The target is a pentapeptide repeat-containing protein from Chloroflexota, possibly a single domain of it.

Target sequence: MTTVLITACGPNYDAINGCEIDAKTKCPKVDLSEAVLIEANLSQGDLSGANLSQTDLSGANLIYTDLREANLTDANLTGADLMGADLRDANLTRTNLTGAGYNKFTQFPEGFDVKEAGMSWNGGTAAK

Starting nanobody, numbered sequentially along the chain: QVQLQESGGGLVQAGGSLRLSCTASGRTFRILEEGWFRQAPGKDREFVAAIDLIYGSTDNAGSVKGRFTISRDNAKNTVYLQMNSLKPEDTAVYYCAAFAVDLEDLDEFTYYWGQGTQVTVSS

Structure prediction before any mutation:
Amino acid sequence: MTTVLITACGPNYDAINGCEIDAKTKCPKVDLSEAVLIEANLSQGDLSGANLSQTDLSGANLIYTDLREANLTDANLTGADLMGADLRDANLTRTNLTGAGYNKFTQFPEGFDVKEAGMSWNGGTAAK
Amino acid sequence: QVQLQESGGGLVQAGGSLRLSCTASGRTFRILEEGWFRQAPGKDREFVAAIDLIYGSTDNAGSVKGRFTISRDNAKNTVYLQMNSLKPEDTAVYYCAAFAVDLEDLDEFTYYWGQGTQVTVSS
């Protein structure tokens, strides 16, 4: 990636409600409802118990993100990367997970059906 | 980049055992998951077993549950597949895989694959 003055400010986000929008963030129980976080990097972060209702997380990197007990009601996770993410006890009511990636270690709430949600298996197929 | 070196394949009689090893090397990476996949002639590559280095969980394909055990020696960056009670249908090329993140760019998550090791189970 070459340096371009305007594009260097790409998908980086300012903090929201005291939560840094970055890898390994620690924002349990934070209110991020209705935030626009398209393609945000929240990988390896702690968002347990967070309010993410109606949040736009399309294309976001949520690899190994702790989302236990998070409220994702009506959130857009289209195309997001959830490999290894922990969604146990998360509220996924009306969450759009079309094309979102998962693997064997992604953990879902009881009774969740990845095929019905239109999620995409990502195990073992990455190429550089 | 991560480089994966497999060993331990070979020819074994049905009912026998083999242990496969896979050692990861390279610089500036953290492995998040490791696992084994296999591919028999004329078939698609299929999942065998995996281990999660963040939570310590393991998972096995149904066809090998109770017979195969995945484990890891973190000090040696080596993952093992203990294969017991082998059957002719376990014959395949076995591939080690690692899902890793670049420690200098935490946005770079990549699967790495070994070259494969042949396991042949005779009846």

All structures and binding outcomes here are predictions, with no laboratory measurement behind them.

The starting nanobody has no reliable pose on the target, so the contacts of its CDR2 residue Ile54 are unknown. What does the swap I54M do?

Result: It is predicted to impair binding, and the starting design stays. The variant also lacks a dependable pose, leaving no contacts to explain why.

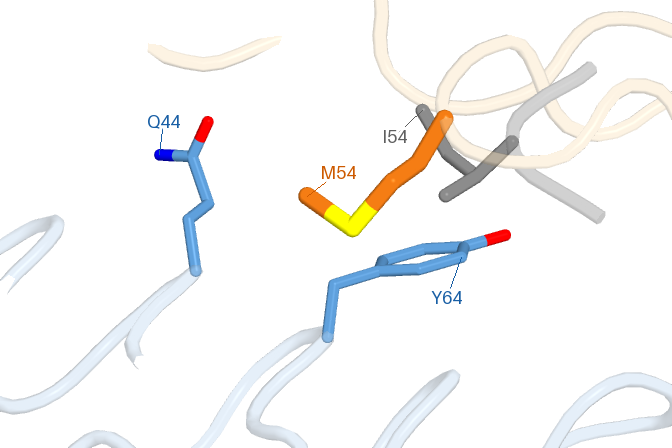
I54M near target Gln44 and Tyr64, with the old side chain gray, the new one orange and target residues blue. The close-ups each come from a single predicted structure, whose polar contacts are dashed; only those that persist from model to model count as bonds in the text.

The nanobody's Phe99, in CDR3, likewise has no established contacts. How does F99W fare?

Result: The larger ring is predicted to impair binding and is dropped. The placement remains too uncertain to suggest a cause.

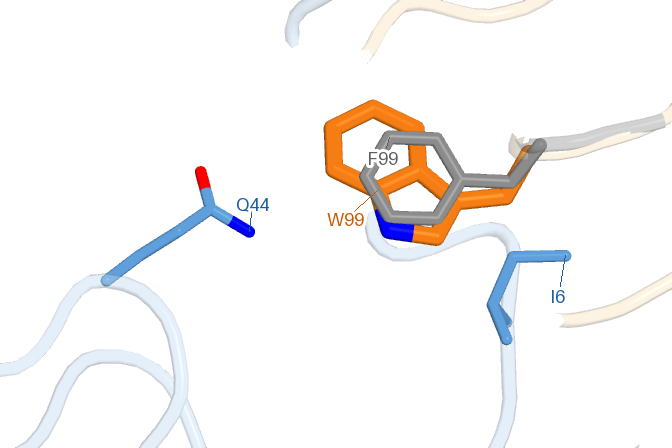
F99W near target Ile6 and Gln44, with the old binder laid onto the new pose.

What if I54R puts a positive charge at CDR2 position 54, whose partners are still unknown?

Result: Arginine, like methionine, is predicted to impair binding, again without a trustworthy pose. Both may fit less well than the compact, branched isoleucine, which stays.

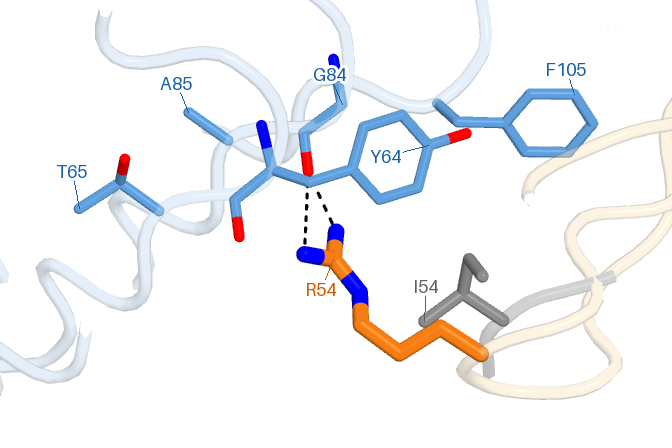
I54R with target Tyr64, Thr65, Gly84, Ala85 and Phe105.

D107N replaces a CDR3 aspartate, also without known contacts, with its neutral amide counterpart. What follows?

Result: The swap is predicted to improve binding, and this variant becomes the working design. A credible pose emerges, in which Asn107 hydrogen-bonds to and rests against target Asn41. The amide can donate as well as accept hydrogen bonds, which may suit this neutral loop residue better than a carboxylate does.

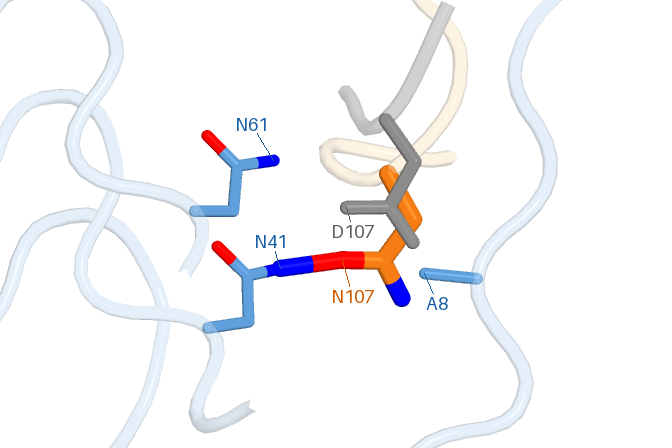
D107N with target Ala8, Asn41 and Asn61.

In the working design, CDR1 residue Leu32 lies against target Tyr64. What is the effect of L32Y?

Result: It is predicted to impair binding sharply, so leucine stays. The pose becomes unreliable, perhaps because a rigid aromatic ring cannot fit where leucine meets the target's tyrosine.

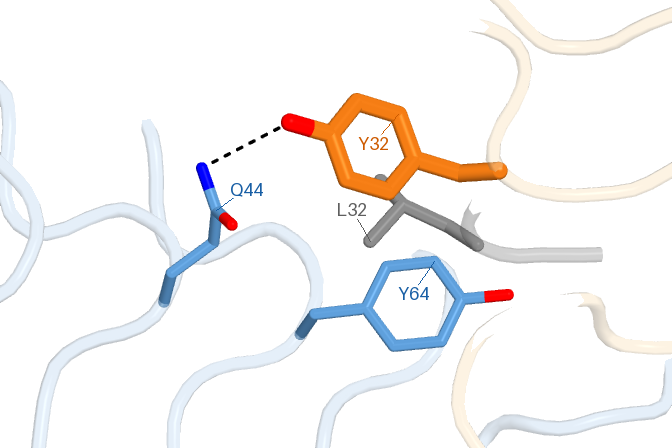
L32Y with target Gln44 and Tyr64.

The nanobody's Ile51, in CDR2, only grazes target Phe105. How does I51Y compare?

Result: This variant is predicted to impair binding greatly and is set aside, with no clear placement on the target. So light a contact hardly explains the loss. This position usually faces a nanobody's core, so tyrosine may disturb the support for CDR2.

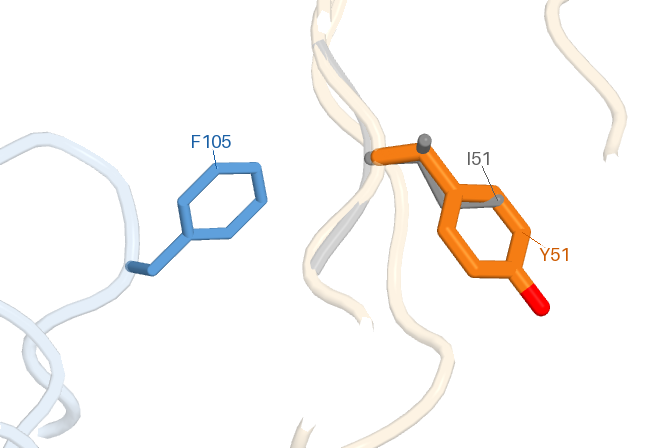
I51Y near target Phe105, with the variant laid onto the earlier design's pose.

CDR2 residue Asp52 sits against target Tyr64 and Phe105. What happens with D52M?

Result: Methionine is predicted to impair binding severely, and aspartate is retained. No convincing pose survives. Although both target neighbors are aromatic, the spot may need a short side chain, or aspartate may help hold the loop's shape.

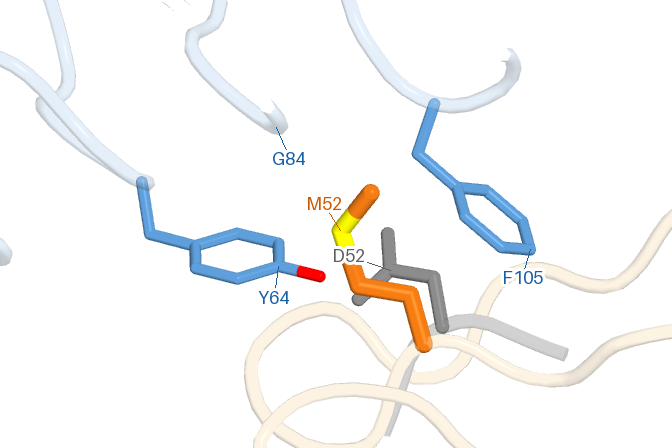
D52M with target Tyr64, Gly84 and Phe105.

The nanobody's Tyr111, in CDR3, leans on target Met83. What comes of Y111S?

Result: The swap is predicted to impair binding and is not kept. The pose turns uncertain, probably because serine cannot replace the broad surface that the ring offers the methionine.

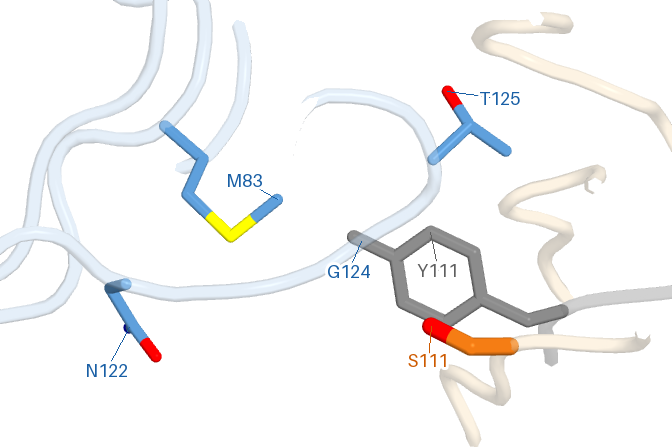
Y111S with target Met83, Asn122, Gly124 and Thr125.

Phe109, also in CDR3, nestles against target Ser43 and Ile63. How does F109R do?

Result: It is predicted to impair binding by a wide margin, so phenylalanine remains. The variant has no dependable pose. A flexible, charged side chain is probably a poor substitute for a ring beside the hydrophobic isoleucine.

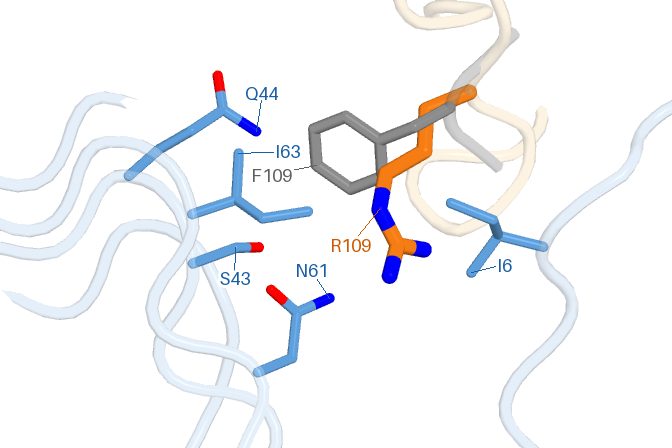
F109R with target Ile6, Ser43, Gln44, Asn61 and Ile63, the variant laid onto the earlier design's pose.

One variant combines L32Q, D52Y, D59E and Y112I. Beforehand, Leu32 in CDR1 touches target Tyr64, Asp52 in CDR2 touches target Tyr64 and Phe105, Asp59 in CDR2 brushes target Lys104, and Tyr112 in CDR3 has no consistent partner. What is their joint effect?

Result: Together they are predicted to impair binding heavily, and none is kept. The pose can no longer be trusted. Positions 32 and 52 are plausible suspects, given the earlier single swaps there, but blame cannot be assigned to any one change.

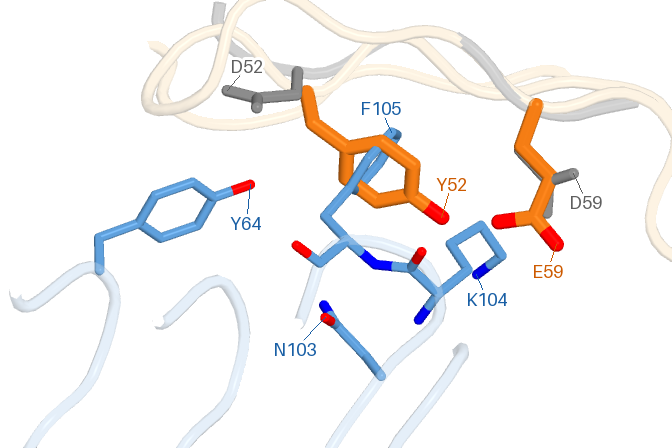
D52Y and D59E with target Tyr64, Asn103, Lys104 and Phe105, the variant laid onto the earlier design's pose.

CDR2 residue Ser57 rests on target Phe105. What does S57D do?

Result: Aspartate is predicted to impair binding and is discarded. The placement becomes doubtful, possibly because a negative charge is costly to bury against an aromatic ring.

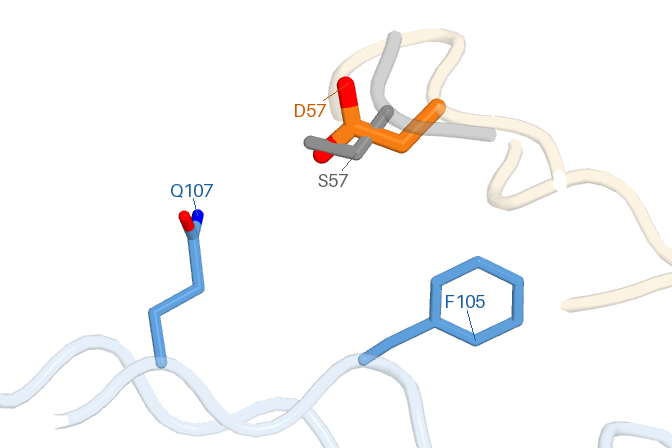
S57D with target Phe105 and Gln107.

Nearby in CDR2, Tyr55 lies against target Tyr64. How does Y55R fare?

Result: This swap is predicted to improve binding, and it joins D107N in the working design. Arg55 hydrogen-bonds to the backbone of target Gly84 and Phe105. Its long reach and several donor groups likely suit the carbonyl oxygens of these loops, outweighing the lost ring contact.

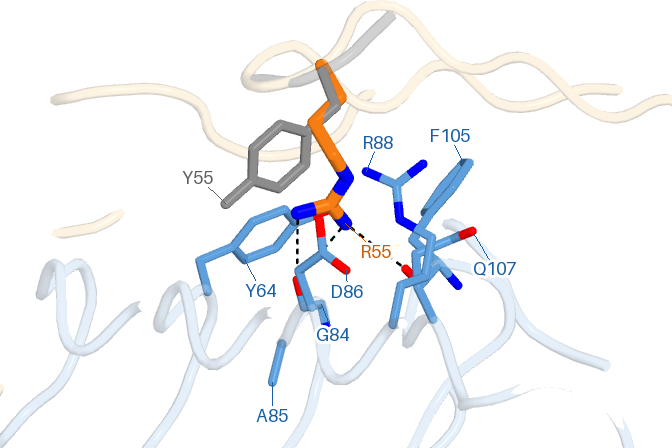
Y55R with target Tyr64, Gly84, Asp86 and Phe105.

Thr110, in CDR3, touches Val4 on a strand of the target. What changes with T110I?

Result: Binding is predicted to stay about the same, and the working design keeps threonine. Ile110 still touches target Val4, while the nanobody's Asn107 stops packing against target Asn41. The extra hydrophobic surface finds no new partner, which may be why it brings no gain.

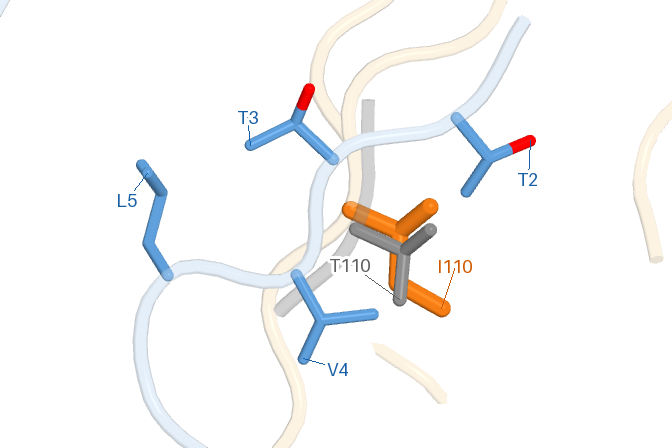
T110I with target Thr2, Thr3, Val4 and Leu5.

The nanobody's Ser57 still rests on target Phe105. What about S57F?

Result: Phenylalanine is predicted to improve binding and is carried forward. Phe57 covers both Phe105 and Gln107 of the target. Elsewhere, the nanobody's Arg55 gains a salt bridge to target Asp86, while its Asn107 loses its packing against target Asn41. Considering the aspartate tried earlier, this site seems to prefer a broad nonpolar surface to a negative charge.

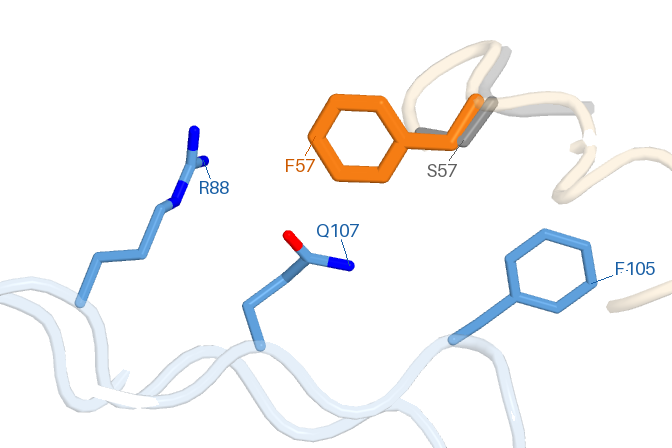
S57F with target Arg88, Phe105 and Gln107.

Another variant combines E34N in CDR1 with V101A, D105N and T110S in CDR3. The nanobody's Glu34 and Asp105 have no lasting contacts, its Val101 skims target Gln44, and its Thr110 touches target Val4. How does this set compare?

Result: The combination is predicted to improve binding, and all four swaps enter the working design. Asn34 lightly touches target Thr125, Ala101 still skims target Gln44, Asn105 has no steady partner, and Ser110 lies against target Leu5. The nanobody's Asn107 now packs against target Ala8 and forms a backbone-to-backbone hydrogen bond with it, while its Phe109 makes a similar bond to target Ile6. CDR3 may be settling more closely along the target's strand, though no single swap can take the credit.

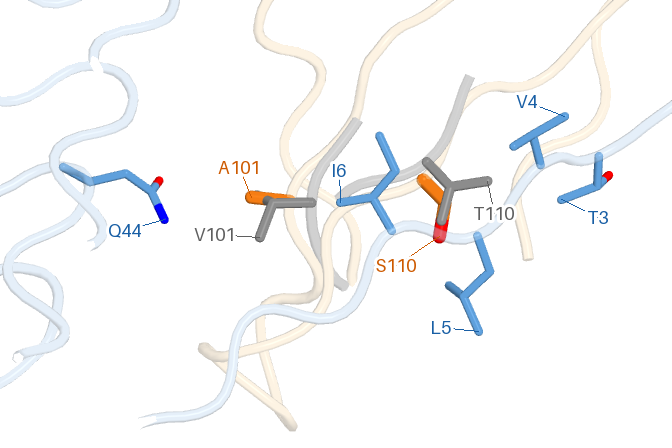
T110S and V101A with target Thr3, Val4, Leu5, Ile6 and Gln44.

That variant is the best overall, carrying E34N, Y55R, S57F, V101A, D105N, D107N and T110S. It is predicted to improve binding greatly over the start, and its modelled interface is moderately confident.

Final sequence: QVQLQESGGGLVQAGGSLRLSCTASGRTFRILENGWFRQAPGKDREFVAAIDLIRGFTDNAGSVKGRFTISRDNAKNTVYLQMNSLKPEDTAVYYCAAFAADLENLNEFSYYWGQGTQVTVSS

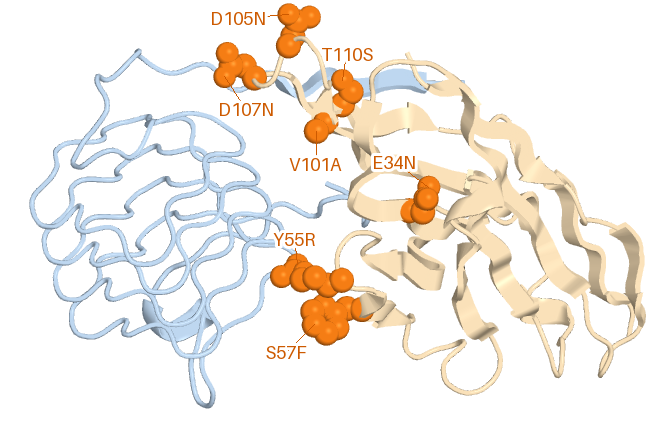
The final complex, with the target pale blue, the binder pale orange and side chains that differ from the start as orange spheres.

The predictions favor a CDR3 that runs alongside the target's N-terminal strand, with backbone hydrogen bonds from nanobody Asn107, Phe109 and Tyr111 to target Ala8, Ile6 and Val4, respectively. They favor a neutral amide at nanobody position 107, next to target Asn41, and aromatic rings at 109 and 111. The nanobody's Phe99 covers target Ile63 and Met83.

Around target Tyr64 and Phe105, they favor keeping nanobody Leu32, Asp52 and Ile54, with an aromatic ring at 57 and an arginine at 55 that reaches the target's backbone and Asp86. The final model also has nanobody Glu33 hydrogen-bonding to target Tyr64 and Asn103, its Asp59 forming a salt bridge with target Lys104, and its framework Phe37 and Phe47 against target Ala126, though no single swap tests these.

In the nanobody, the predictions argue against bulkier side chains at 32, 51, 52 and 99, long flexible ones at 54, a negative charge at 57 or 107, and giving up the rings at 109 and 111.